Client: My target is a DUF4468 domain-containing protein from a Marinimicrobia bacterium: MRLIFILIFNSTVFLCAQGKWYLGNLKGVDELSIHIEIDSLQDKLWANRIMNYVELSLGQTKIRIDKEIPIPRLAVEIFIIDNNIDEVSSFMINYCLYNYALPDREYIKSVEDTLITKKFRIHKVYEKEILGQSTSASLHLDIEEAIIEHTSNFVEQWFRDNPFKQF

The starting design is an 84-residue minibinder: MIIKARVNRKQKKKVKKKALLLMKASKGSPYFFQLTLDRIKDDDDDEYEVTYVDPDDSDGGDLDSPARSALRALVRYLRYLARQ

In silico complex, binder last:
């Protein structure tokens, strides 16, 4: 009787926990590649500086950075919009992790299905869009600060999703 | 000023559109802000957390009329979303 109650409670808790974003979106991400893309400018020095900031922040995790893998891929895309004459620049940053994903309902249904591999798709399992305005003088600094902040948030979520991988 | 709201995909697109209009309207008189659209997955819906940060405490009184109107439209909508 007590053993049955324990199993029922565990199953109920698991079902109630489903549907929260933080329940594994970054679980099992042990490796990734980083892609920095700046649409309006081919500034290799600036892109390298951003790469270094992202790598430094990820160094707090056990994630291995592997240039050779296409997925999982952490993509940081920077668009400078209205880099105009009046020294005002607008920017947009897409900060995304691409990974293979299966919706929870499809996973449960497809466990008995030999075609499960056809249902896996590459998805944005982590997605932030940042929009803002800066002067031309502070544009790069403001974008760098935004990327550092959101990489810190990515790292925090990674630890929440992988609590037993921290030593 | 900081405004945070949880929104669905339709509302997220509307917030983004209003922010883009502000960015376009403020080319001659900059208004510094940051808008973050953070995707939060729910089993039933795509859900987003919108964070708007405005380091200036003014209502944009120094902005020209199109930028001031765009700012007011964005902030009014964000405040509506934050209450509901």
């Amino acid at each position: 009787m007590r053993l049955i109650f324990i199993l029922i409670f565990n199953s109920t808790v698991f079902l109630c926990a489903q549907g929260k974003w933080y329940l594994g979106n970054l679980k099992g991400v042990d490796e990734l590649s980083i892609h920095i893309e700046i649409d309006s400018l081919q500034d290799k020095l600036w892109a390298n500086r951003i790469m270094n900031y992202v790598e430094l922040s990820l160094g707090q995790t056990k994630i291995r950075i592997d240039k050779e893998i296409p997925i999982p891929r952490l993509a940081v895309e920077i668009f400078i919009i209205d880099n105009n004459i009046d020294e005002v620049s607008s920017f947009m940053i897409n900060y995304c992790l691409y990974n293979y994903a299966l919706p929870d309902r499809e996973y449960i249904k497809s466990v008995e299905d030999t075609l499960i591999t056809k249902k896996f798709r590459i998805h944005k399992v982590y997605e932030k869009e940042i929009l803002g305005q800066s002067t031309s003088a502070s544009l790069h600094l403001d974008i760098e600060e935004a990327i550092i902040e959101h990489t810190s948030n990515f790292v925090e979520q990674w630890f929440r999703d992988n609590p037993f991988k921290q030593f | 000023m900081i405004i945070k709201a949880r929104v669905n995909r339709k509302q997220k697109k509307k917030v983004k559109k209003k922010a883009l209009l502000l960015m376009k309207a403020s080319k001659g008189s900059p208004y510094f802000f940051q808008l973050t659209l953070d995707r939060i997955k729910d089993d039933d819906d795509d859900e987003y957390e919108v964070t708007y940060v405005d380091p200036d405490d003014s209502d944009g009184g120094d902005l020209d009329s199109p930028a001031r109107s765009a700012l007011r439209a964005l902030v009014r909508y964000l405040r509506y979303l934050a209450r509901q």

Where do they meet?

Consultant: The binder's second strand pairs with the target strand around E127 to Q133. From its first helix, K12 and K16 form salt bridges with target E129, while L20 and M23 cover target L131. All structures and outcomes here are computed predictions, with no measured affinity behind them.

Client: Is L20→A with R39→I an upgrade?

Consultant: No, a large predicted downgrade, with no reliable pose. Alanine shortens the helix side chain covering target L131. On the pairing strand, isoleucine cannot reproduce R39's salt bridge to target E127 or its hydrogen bond to the target's K124 backbone. Either loss could matter.

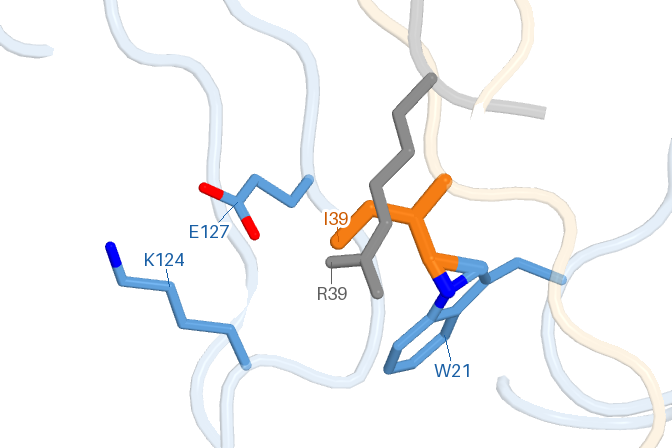
R39→I near target W21, K124 and E127, with the old side chain gray, the new one orange and target residues blue. In every panel, a dashed line is a polar contact in that particular model; the text goes by what most predictions agree on, which may be fewer bonds.

Client: Are M23→H, L37→E, D38→P and D42→Q together likely to harm binding?

Consultant: Yes, they are predicted to be very harmful, and the binder finds no convincing placement. M23 loses its flexible hydrophobic reach across target S90, L131 and Q133. Glutamate at 37 would face the like charge of target E129, and proline may distort the pairing strand. Loop residue D42 has no steady contact to lose.

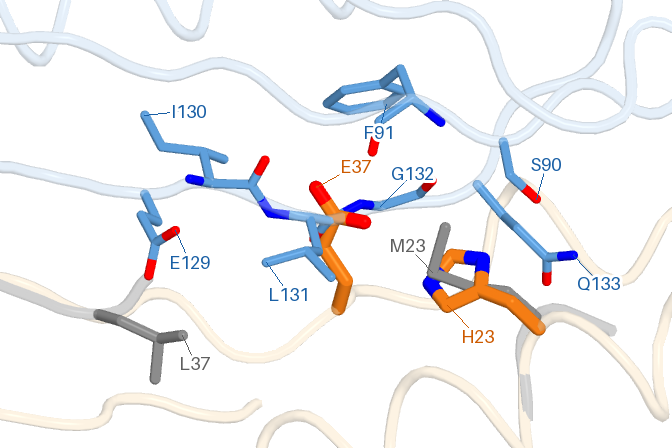
M23→H and L37→E overlaid on the parent's pose, near target S90, E129, L131 and Q133.

Client: How does K27→R with F32→T rank against the parent?

Consultant: Above it in predicted binding, so both edits carry forward. Helix residue K27 only grazes the target, whereas arginine forms a salt bridge with target D82. The smaller loop residue at 32 moves from target S134 and T135 to Q133 and S134, and binder Y31 gains a backbone hydrogen bond to Q133. These gains may outweigh a few lost packing contacts.

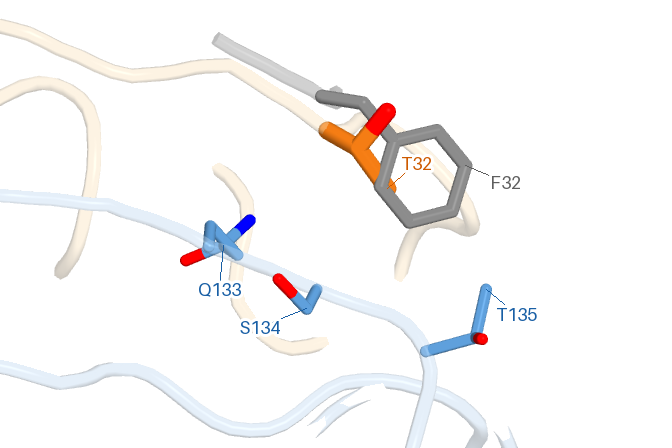
F32→T beside target Q133, S134 and T135.

Client: What's the verdict on L35→Y with D38→R?

Consultant: Strongly unfavourable, with much weaker predicted binding and no dependable pose. Both sit on the pairing strand. Arginine gives up D38's salt bridge to target K128, and tyrosine adds bulk where the backbone bonds to target L131. Their effects cannot be separated here.

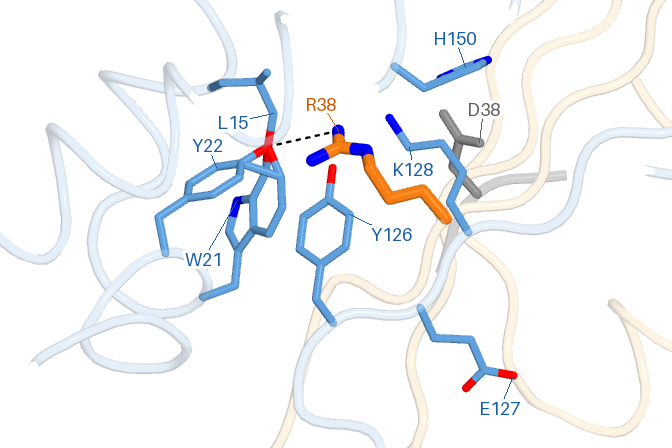
D38→R near target Y126, E127, K128 and H150.

Client: In the model, do R27→A, S29→L, P30→Q and R39→W tighten or loosen the complex?

Consultant: They loosen the modelled complex considerably. Alanine loses the salt bridge to target D82. Tryptophan keeps the backbone pairing and spreads over target N25, V125 and Y126, but forfeits the salt bridge to E127. L29 only brushes the target, while Q30 bonds to its D86 backbone. The added contacts apparently cannot replace the two arginines.

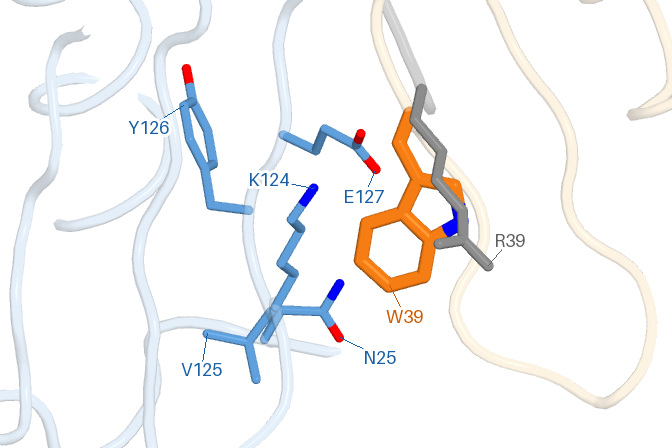
R39→W beside target N25, V125, Y126 and E127.

Client: Briefly, how do F33→L and R39→Y change binding?

Consultant: They severely erode predicted binding, leaving the pose uncertain. Strand residue F33 pairs with and rests against target Q133, and leucine offers less surface. Tyrosine removes the positive charge beside target E127, a loss shared with the isoleucine and tryptophan variants.

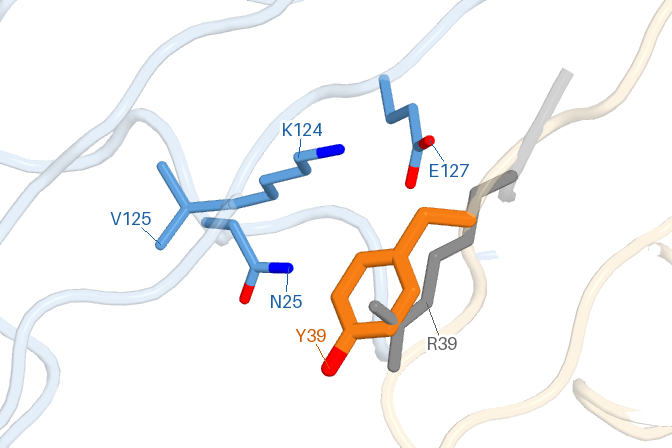
R39→Y near target N25, K124, V125 and E127.

Client: Is the variant with L35→F, L37→W, D38→Y and K41→A an upgrade?

Consultant: No, a predicted downgrade. F35 and W37 preserve the strand pairing, and W37 also reaches target L131, which binder K16 stops touching. Y38 trades the salt bridge to target K128 for packing on Y126 and a hydrogen bond to Q157. Position 41 stays peripheral. The contacts don't clearly explain the decline.

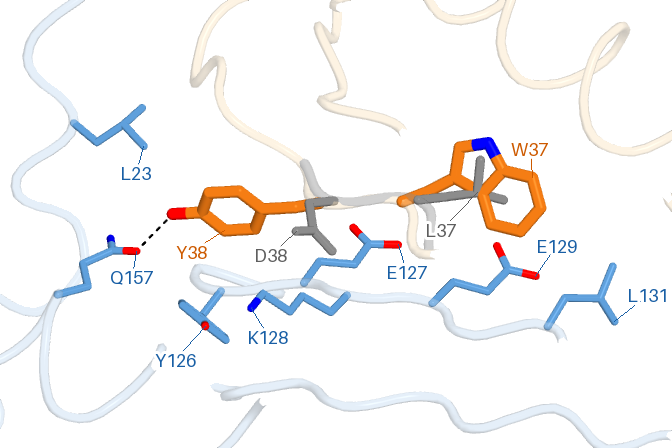
D38→Y and L37→W near target Y126, K128, E129, L131 and Q157.

Client: Is G28→K with S65→P likely to be harmful?

Consultant: No, the prediction is beneficial, and this becomes the parent. The edits lie in the first and second helices, and neither position touches the target steadily before or after. Binder K16 even loses its packing on target L131. An effect on the binder's own fold is possible, but the contacts offer no explanation.

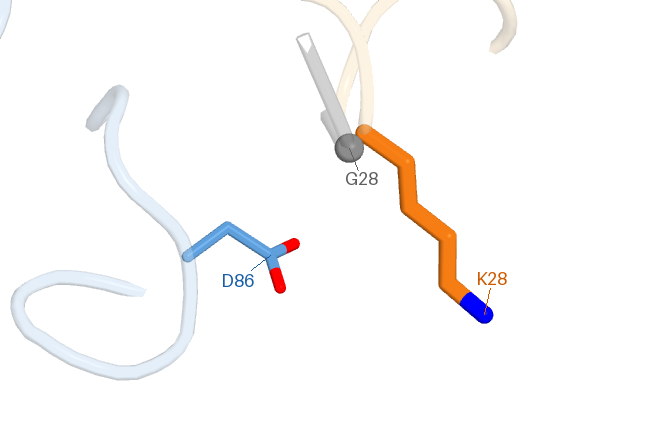
G28→K with target D86.

Client: Where does the variant with P30→G, D38→T, R39→K and K41→R rank?

Consultant: Above the parent in the predictions, so all four stay. T38, a residue type suited to strands, still packs on target K128. K39 retains positive charge, packing and backbone pairing at target E127, though the salt bridge and the bond to K124 go. G30 and R41 make only glancing contact. Meanwhile, binder R27 settles against target D86 and V88 and hydrogen-bonds to S90, perhaps helped by a more flexible loop.

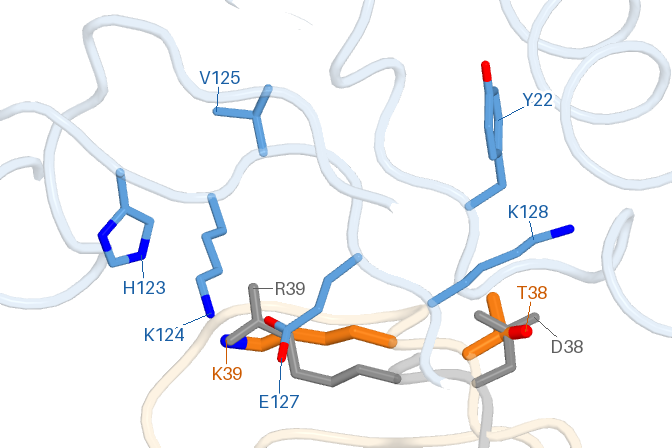
R39→K and D38→T near target K124, V125, E127 and K128.

Client: What's your verdict on M23→P with R27→Y?

Consultant: Very unfavourable, with predicted binding far weaker. Proline abandons the packing on target S90 and L131 and probably disturbs the helix. Tyrosine keeps target V88 but loses D86 and the bond to S90. The binder shifts, and its S26 and Y31 both lose their hydrogen bonds to target Q133.

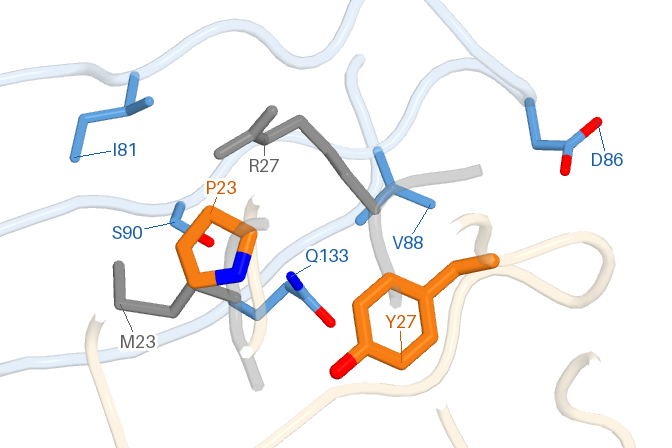
R27→Y and M23→P near target D86, V88, S90 and Q133, with the parent overlaid on the variant's pose.

Client: Do R27→H, L37→K, R41→Q and E47→D tighten or loosen the modelled complex?

Consultant: They loosen it greatly in the model, and the binder docks differently. H27 touches target I85 in place of D86, V88 and S90. Position 37 now pairs with target E127 instead of E129, suggesting that the strand slips as lysine finds a salt bridge there. Positions 41 and 47 have little contact either way.

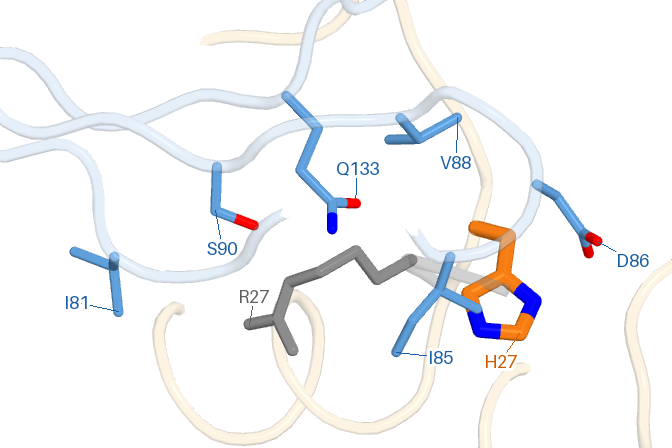
R27→H near target I85, D86, V88 and S90.

Client: What do T38→K and D42→L do to binding?

Consultant: They leave predicted binding about as it is, so the parent stays. K38 still packs on target K128 despite the like charge, so repulsion alone is a poor explanation for the earlier D38→R variant. L42 adds loop packing on target Y22 and V125, while binder R6 loses target W21.

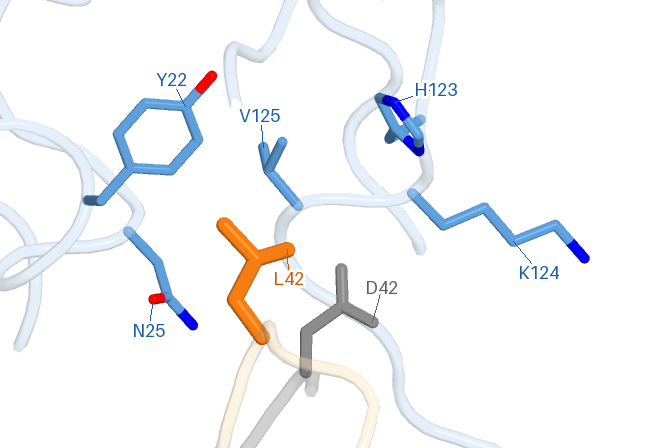
D42→L near target Y22, K124 and V125.

Client: Is L35→Y with D43→R an upgrade?

Consultant: No, a steep downgrade in the predictions. Tyrosine keeps the backbone bond to target L131 and adds packing there, while loop residue R43 merely skims target Y22. However, binder K12 loses its salt bridge to target E129, R6 leaves target W21, and T32 leaves target S134. The ring may unsettle the surrounding fit.

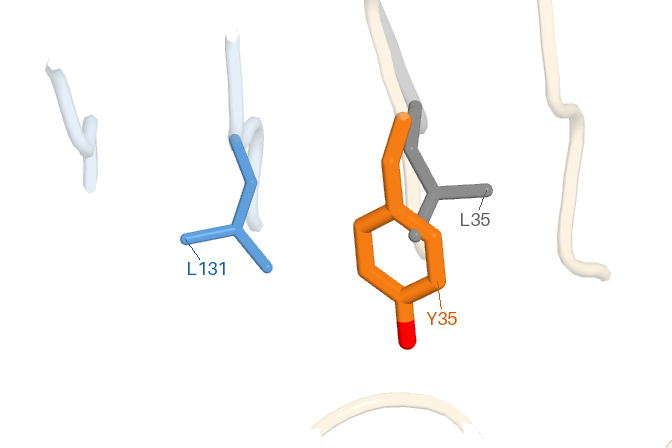
L35→Y beside target L131.

Client: Is I2→F with T32→S likely to hurt binding?

Consultant: No, it is predicted to be neutral, and neither edit is kept. Position 2, in the first strand, has no steady target contact either way. Serine lacks threonine's methyl group and only grazes target Q133 and S134. Binder R6 and I40 lose target W21, but R27 gains a backbone bond to target V88, which may compensate.

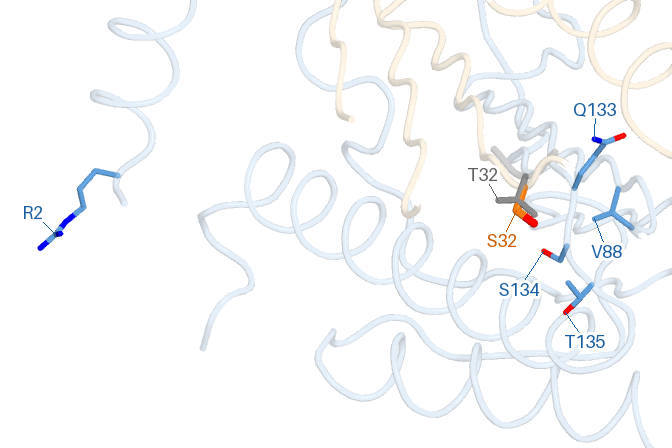
T32→S near target V88, Q133, S134 and T135.

Client: How should K4→R, L35→F, D43→E and E49→R together be ranked?

Consultant: Below the parent in predicted binding, so they are dropped. F35 adds packing on target L131, and E43 reaches target P103. Strand positions 4 and 49 lose their faint contacts, and binder R6 and I40 leave target W21. Every variant with an aromatic at 35 fares worse, which points toward leucine, though other edits always accompany it.

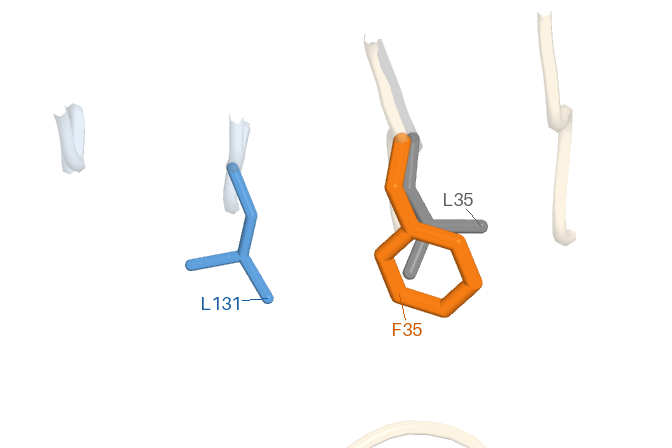
L35→F beside target L131.

Client: Which design comes out best overall?

Consultant: The one carrying K27→R, G28→K, P30→G, F32→T, D38→T, R39→K, K41→R and S65→P. Its predicted binding is far better than the start's, and its interface is modelled confidently: MIIKARVNRKQKKKVKKKALLLMKASRKSGYTFQLTLTKIRDDDDDEYEVTYVDPDDSDGGDLDPPARSALRALVRYLRYLARQ

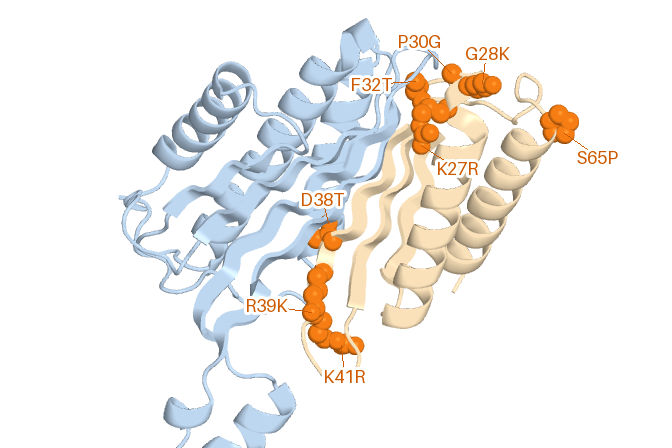
The final complex, with the target pale blue, the binder pale orange and side chains differing from the start as orange spheres.

Client: So what does this target want from a binder?

Consultant: The predictions favor a strand whose backbone at F33, L35, L37 and K39 pairs with target Q133, L131, E129 and E127. They favor leucine at 35 and 37 and a flexible, positive side chain at 39, while 38 accepts threonine or lysine and 32 a small hydroxyl residue.

On the helix, the best model keeps lysines at 12 and 16 for target E129, hydrophobic L20 and M23 over target L131, S26 bonded to target Q133, and arginine at 27 reaching target D86, V88 and S90. Binder R6 and I40 also pack on target W21.

The predictions discourage proline at 23 or 38, aromatics at 35 or 39, charge at 37 and replacing R27 with alanine, tyrosine or histidine. Since every variant combines edits, these preferences are inferences, and extra contacts alone do not ensure better predicted binding.